Refining a minibinder against an Rsd/AlgQ family anti-sigma factor

The surface covered by the binder lay along the helices of an Rsd/AlgQ family anti-sigma factor from Gammaproteobacteria. It combined aromatic and aliphatic side chains with acidic and basic ones. All structures and binding outcomes described here came from computational prediction, and none was measured.

The target sequence was: MLIVTTPAPEAIVERRSQSHRAIEKLVGHRAHMLSLYGELAAHRPYSGAENSEYILSLVQRFCQALIDYTADAHFRLYRFVDNNKERRESVSNIANQVYPAIEESTQLILDFNDKYDAGGDKENDLVSLEHDLSLLGEKLADRIEQEDLLVDVLRASRI

The starting binder, of 63 residues, was: SRRARETRLYRRLLRLLQEYKESGGDEEIAEEIIEVLKELIRESDDDEFVEFIVEYVVDLLSR

The predicted pose of the binder on its target:
């Protein structure tokens, strides 16, 4: 009885697929989070608003999307680049360049979530929301600009 | 919901990782990180993502 084996190396396909899946997941989670940020921004001003229950529910959904984006980027994208399997110095240098912005924004994201997702005083939450959201938006813009430097390098090296 | 519980575990894990770095590798925080990982393994149906998280944490805790 003859046994016929297929010689095709599946490991090459899997390695290329991991990088593209990580970028695809990041883009999806980021887009969802930014859509909720934009919807929140459109409901200014928040203090004294007649639709405060809807605004608070939007904030909770944004907090969830914000963490989902942050975790996916941290554990899926940065794990992939930061492991010992990345041989290219240019990718490693870009990762080191972007990490300060990632760490700074992550701390701000966690602080924002502690304040707005953990069930504080709802009236006091809306008083500070405009300021806190504006500051968070500035840091997210900085983070995204730096993230895209890494994403661009990863896309360019897809072979 | 299950998604909400997973998201809260991610938030707790990210905070613990930050505290672990700031403490210079506190063993009690490392034990808390491991407990969160066990909960993520039970709660998540995304085995690939959990595998990435485990690989990251094991590398960090072994430094």
């Amino acid at each position: 009885m003859l046994i016929v084996t297929t010689p095709a190396p599946e490991a090459i396909v899997e390695r290329r697929s991991q990088s593209h899946r990580a970028i695809e997941k990041l883009v999806g989670h980021r887009a969802h989070m930014l859509s909720l940020y934009g919807e929140l921004a459109a409901h200014r001003p928040y203090s004294g608003a007649e639709n405060s229950e809807y605004i608070l529910s939007l904030v909770q959904r944004f907090c969830q999307a914000l963490i989902d984006y942050t975790a996916d980027a941290h554990f899926r994208l940065y794990r992939f680049v930061d492991n010992n399997k990345e041989r290219r110095e240019s990718v490693s240098n870009i990762a080191n360049q972007v990490y300060p912005a990632i760490e700074e924004s992550t701390q701000l994201i966690l602080d924002f979530n502690d304040k707005y997702d953990a069930g504080g005083d709802k009236e006091n939450d809306l008083v500070s929301l405009e300021h806190d959201l504006s500051l968070l938006g500035e840091k997210l813009a900085d983070r995204i600009e730096q993230e895209d430097l890494l994403v661009d390098v990863l896309r360019a090296s897809r072979i | 919901s299950r998604r909400a519980r997973e998201t809260r575990l991610y938030r707790r894990l990210l905070r613990l990782l930050q505290e672990y770095k700031e403490s210079g590798g506190d063993e009690e925080i490392a034990e808390e990180i491991i407990e969160v990982l066990k909960e993520l393994i039970r709660e998540s149906d995304d085995d690939e993502f959990v595998e990435f998280i485990v690989e990251y944490v094991v590398d960090l805790l072994s430094r």

The binder met the target mainly through its first and third helices. Each step made one or more swaps in the reference, meaning the best design so far.

The first step put glutamate in place of binder Arg3, in the first helix, and leucine in place of Phe49, in the third. The pair was predicted to be neutral. Position 3 lost its salt bridge to target Asp68. Phe49 had rested against target Asp72, Phe75 and Arg76, whereas leucine reached only Arg76. A new salt bridge from binder Glu48 to that arginine may have offset the losses. The starting design remained the reference.

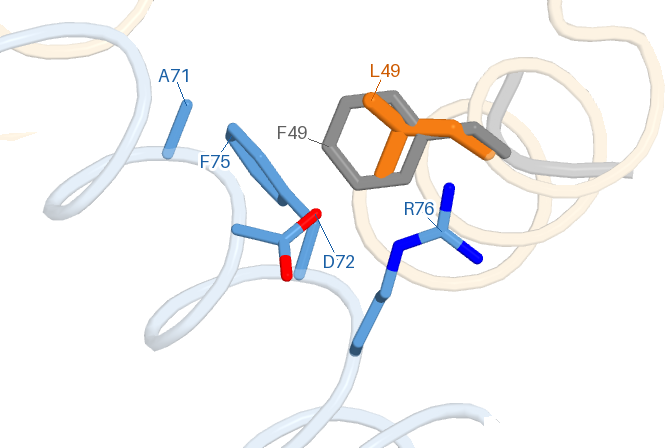
Leucine (orange) in place of binder Phe49 (gray), with target Asp72, Phe75 and Arg76 in blue. Here and below, any dashes link polar atoms that lie close in one sampled model; the text goes by what most predictions agree on, which may be fewer bonds.

Histidine in place of Arg15, in the binder's first helix, was predicted to be neutral. Arginine had touched target Leu110 and formed salt bridges with Asp111 and Asp114. Histidine kept the leucine contact and hydrogen-bonded to Asp114, suggesting that a full positive charge was dispensable here. The swap was not retained.

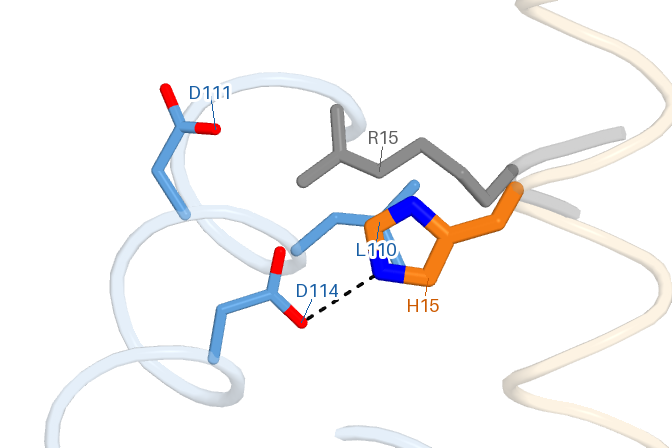
Histidine in place of binder Arg15, with target Leu110, Asp111 and Asp114.

Tyrosine in place of Arg11, a turn earlier on the same helix, was predicted to be beneficial. Arginine had lain against target Ile67 and Asn113, with a hydrogen bond to the Asn113 backbone and a salt bridge to Asp117. Tyrosine gave up those polar bonds but preserved the packing, extended it to target Leu110 and hydrogen-bonded to Asp114. A ring tipped with a hydroxyl probably suited this boundary between nonpolar and acidic surface. The variant became the reference.

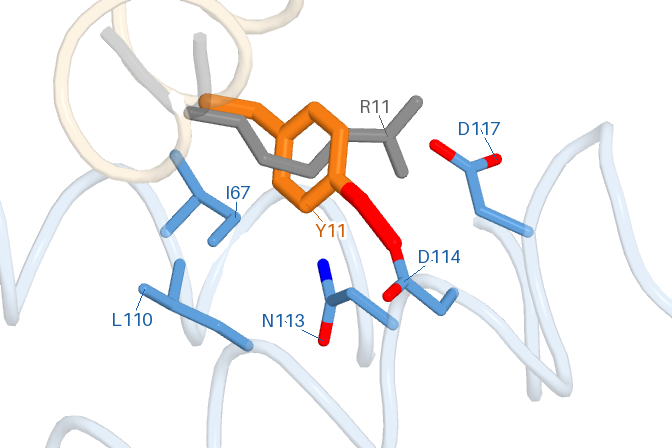
Tyrosine in place of binder Arg11, with target Ile67, Leu110, Asn113, Asp114 and Asp117.

The next step combined lysine in place of binder Arg15 with alanine in place of Phe52, in the third helix, and its predicted effect was beneficial. Lysine still met target Leu110 and Asp114, though without the Asp111 salt bridge or a hydrogen bond to the Leu110 backbone. Alanine kept contact with target Arg76 but lost Phe80. Elsewhere, binder Gln18 settled against target Gln107, while binder Tyr56 reached target Tyr78 and hydrogen-bonded to Glu103. Removing a bulky ring may have let the helices seat better, although neither swap was tested alone. Both were carried forward.

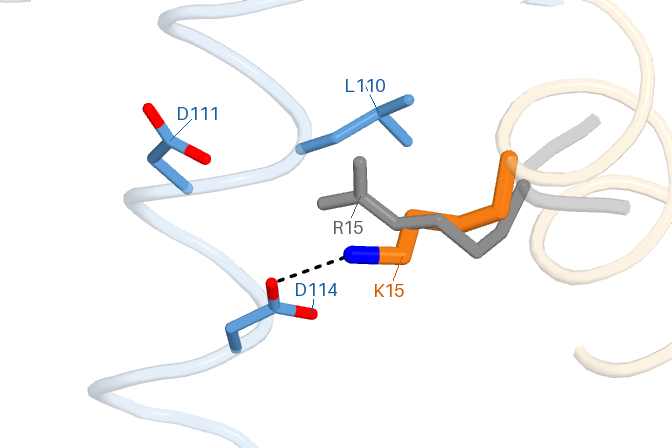
Lysine in place of binder Arg15, with target Leu110, Asp111 and Asp114.

Asparagine in place of both Glu48 and Phe49, in the binder's third helix, was predicted to be strongly deleterious. Glu48 had formed a salt bridge with target Arg21, and Phe49 had covered target Ala71, Asp72, Phe75 and Arg76. The variant could not be placed reliably on the target, so its contacts were unknown. Trading a broad hydrophobic ring for a small amide was a plausible cause, but the lost charge could also have mattered.

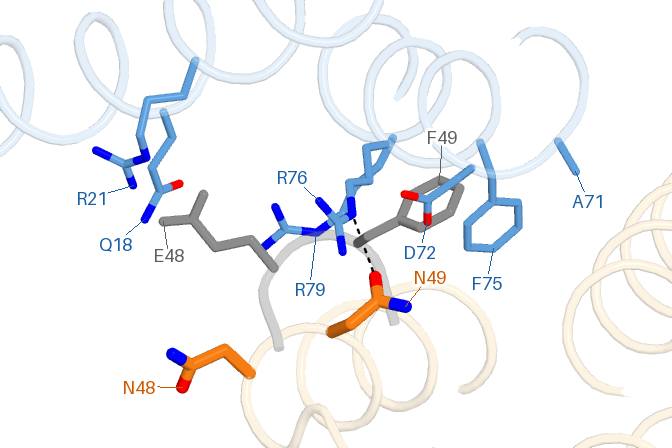
Asparagine in place of binder Glu48 and Phe49, with target Arg21, Ala71, Asp72, Phe75 and Arg76.

Valine in place of binder Phe49, made alone, was predicted to be strongly deleterious. Again no dependable binding arrangement emerged. Hydrophobicity alone appeared insufficient: valine is short and branches near the backbone, so it probably could not span the patch beneath the ring, and it also suits helices less well than leucine.

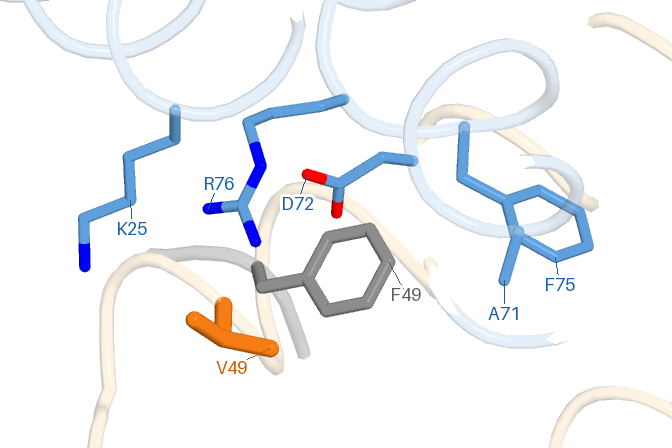
Valine in place of binder Phe49, overlaid on the earlier design's pose, with target Ala71, Asp72, Phe75 and Arg76.

Arginine in place of Ala4, in the binder's first helix, came with isoleucine in place of Val50, in the third. Together they were predicted to be beneficial. Position 4 only grazed target Gln64 before and after, and neither residue at position 50 held a lasting target contact. Binder Leu14 newly reached target Thr106, perhaps through a small shift in packing, but the swapped residues' own contacts did not explain the gain. Both swaps entered the reference.

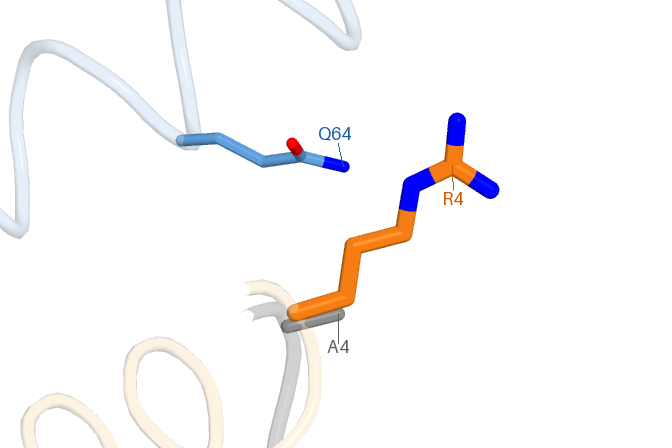
Arginine in place of binder Ala4, with target Gln64.

With serine in place of binder Glu48 and arginine in place of Ala52, the prediction was strongly deleterious. Serine lost the salt bridge to target Arg21 and merely brushed Arg76. Arginine kept alanine's contact with target Phe75 but also lay against target Arg79, bringing positive charges together. Lost attraction and added repulsion could both have contributed, and the reference stood.

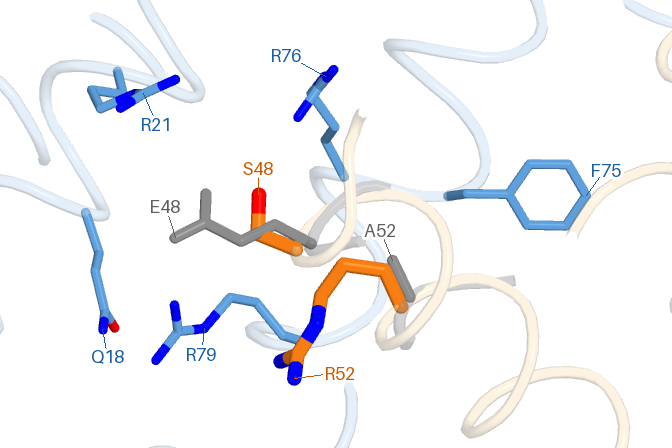
Serine in place of binder Glu48 and arginine in place of Ala52, with target Arg21, Phe75, Arg76 and Arg79.

Asparagine in place of binder Arg3, together with serine in place of Tyr56 in the third helix, was predicted to be strongly deleterious. Position 3 exchanged a glancing contact with target Asp68 for one with Gln64. Tyr56 had nestled among target His74, Phe75 and Tyr78, hydrogen-bonding to His74 and Glu103, whereas serine touched only Phe75. The missing tyrosine seemed the likelier cause, though the step did not isolate it.

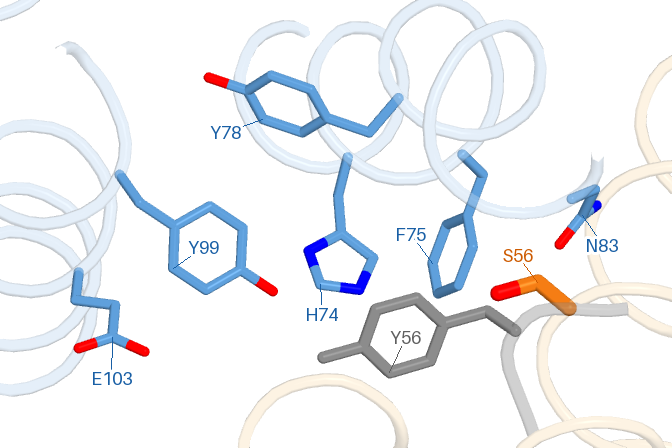
Serine in place of binder Tyr56, with target His74, Phe75, Tyr78 and Glu103.

Leucine in place of Tyr11 and alanine in place of Leu13, both in the binder's first helix, were jointly predicted to be deleterious. Leu11 retained target Ile67 and Asn113 but lost Leu110 and the hydrogen bond to Asp114. Ala13 fell short of target Phe75, which Leu13 had touched. Both smaller side chains covered less of the target, which probably explained the decline.

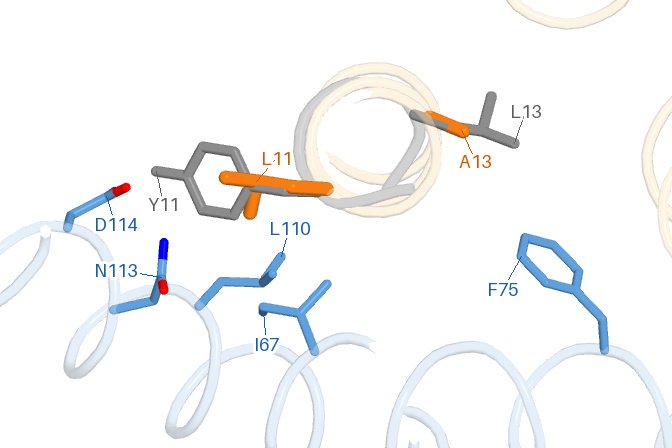
Leucine in place of binder Tyr11 and alanine in place of Leu13, with target Ile67, Phe75, Leu110, Asn113 and Asp114.

Another step put arginine in place of binder Phe49 and valine in place of Ala52. The predicted effect was strongly deleterious. Arginine formed a salt bridge with target Asp72 and a hydrogen bond with His29, but it left Ala71 and Phe75 and sat near the positive charge of Arg76. Valine kept target Phe75 and added Arg79. The new polar bonds apparently could not make up for the lost aromatic packing.

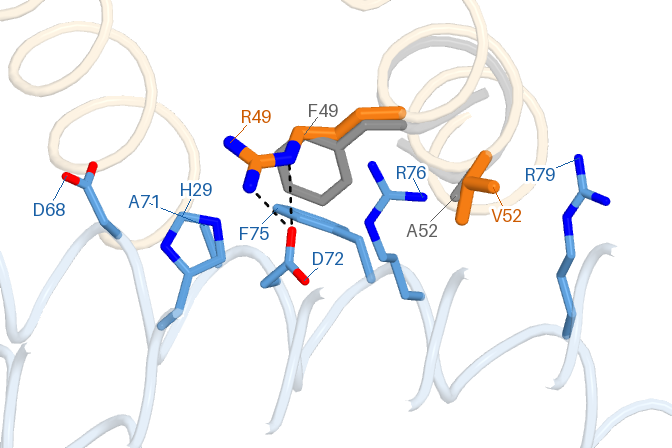
Arginine in place of binder Phe49 and valine in place of Ala52, with target His29, Asp72, Phe75, Arg76 and Arg79.

Glutamine in place of binder Glu55, with valine in place of neighboring Tyr56, was predicted to be strongly deleterious. Glu55 had formed a salt bridge with target Lys85, which an uncharged amide cannot do. Valine lacked the ring and hydroxyl with which Tyr56 had engaged target His74 and its surroundings. The modelled complex was too uncertain to show what replaced these contacts.

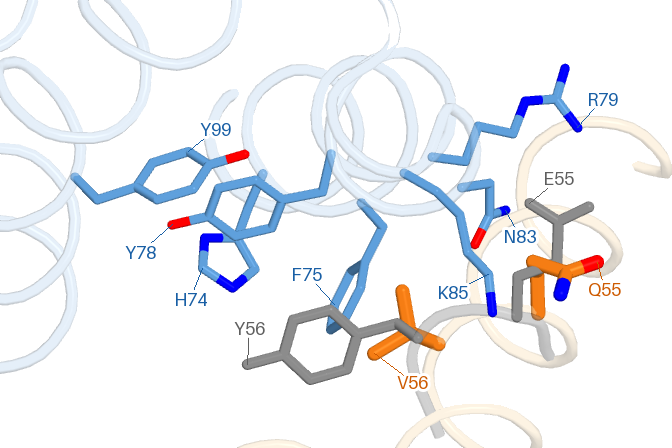
Glutamine in place of binder Glu55 and valine in place of Tyr56, with target His74, Phe75, Tyr78 and Lys85.

When lysine was put in place of both binder Arg3 and Leu13, the result was predicted to be strongly deleterious. No trustworthy placement was found. Arg3 had only skimmed target Asp68, and lysine preserved its charge. Leu13 had lain against target Phe75, so introducing a charge beside that nonpolar ring was the more plausible cause.

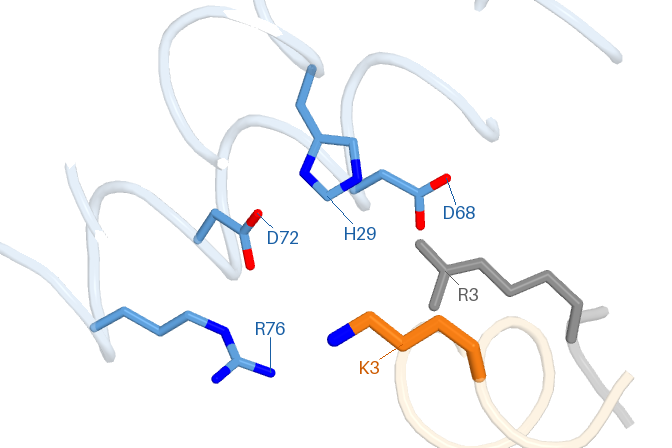
Lysine in place of binder Arg3, with target His29, Asp68, Asp72 and Arg76.

Histidine in place of binder Tyr56 and lysine in place of Asp59, a turn further along, were predicted to be strongly deleterious as a pair. Histidine still touched target Phe75 and Tyr78 but lost the links to His74 and Glu103. Lysine lay against Tyr78 without the hydrogen bond that aspartate had made. This suggested that the region needed well-placed polar groups as well as an aromatic ring.

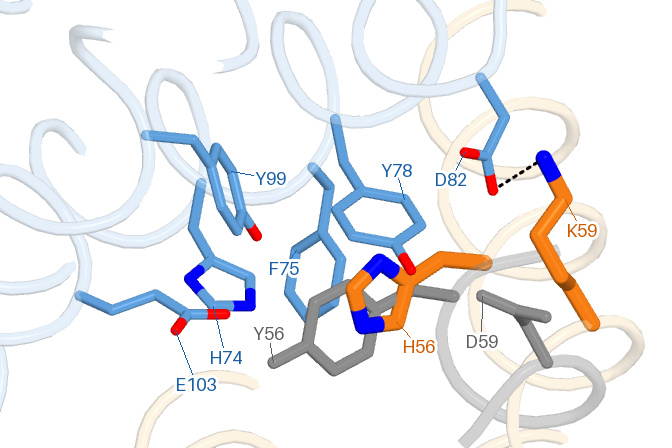
Histidine in place of binder Tyr56 and lysine in place of Asp59, with target His74, Phe75, Tyr78 and Glu103.

For isoleucine in place of binder Tyr11 with tryptophan in place of Glu48, the predicted outcome was deleterious. Of tyrosine's target partners, isoleucine kept only Ile67. Tryptophan lay against target Gln18 and hydrogen-bonded to it, but gave up the salt bridge to Arg21. The new contact apparently did not repay the combined losses.

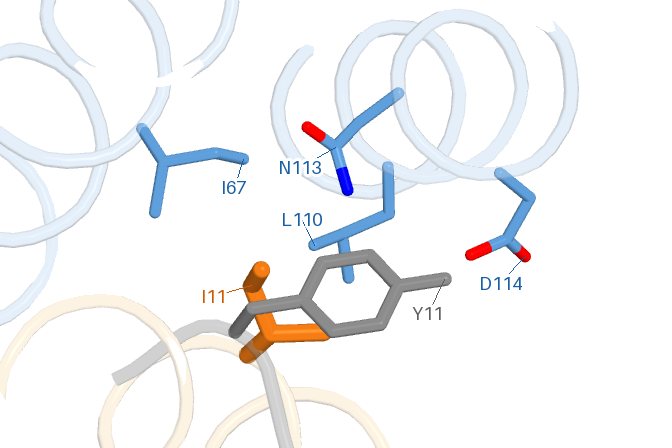
Isoleucine in place of binder Tyr11, with target Ile67, Leu110, Asn113 and Asp114.

Methionine in place of binder Phe49 was predicted to be deleterious. It preserved contact with target Ala71, Phe75 and Arg76 but lost Asp72. Its longer reach may explain why it cost less than valine, while its flexible chain probably filled the site less well than a flat ring.

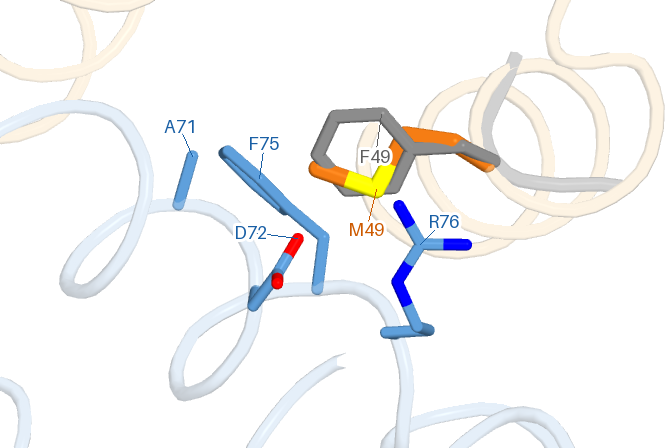
Methionine in place of binder Phe49, with target Ala71, Asp72, Phe75 and Arg76.

The best design therefore carried Arg4, Tyr11, Lys15, Ile50 and Ala52. Together these swaps were predicted to be strongly beneficial relative to the start, and the interface was modelled with confidence.

Its sequence was: SRRRRETRLYYRLLKLLQEYKESGGDEEIAEEIIEVLKELIRESDDDEFIEAIVEYVVDLLSR

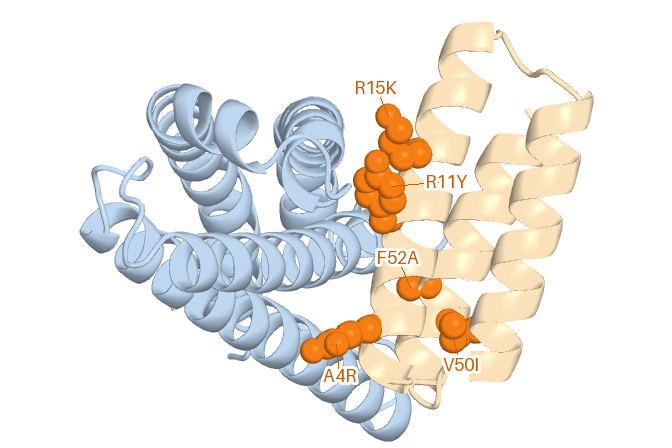
The final complex, with the target pale blue, the binder pale orange and side chains differing from the start as orange spheres.

Overall, the predictions favored a binder that surrounded target Phe75 with nonpolar side chains, supplied here by Leu13, Leu14, Leu17, Phe49, Ala52, Ile53 and Tyr56. At binder position 49, phenylalanine outperformed methionine and valine, although leucine was tolerated in an early paired swap. Tyrosine was favored at binder positions 11 and 56, where it combined ring packing with hydrogen bonds to target Asp114 and Glu103, respectively. Around this core, the favored design matched charges, pairing binder Lys15 with target Asp114, binder Glu48 with target Arg21, and binder Glu55 with target Lys85.

Largely on the evidence of paired swaps, the predictions disfavored shortening the side chains at binder positions 11, 13 and 56, placing a charge at 13 or 49, removing the acid at 48, and putting a positive residue at 52 beside target Arg79.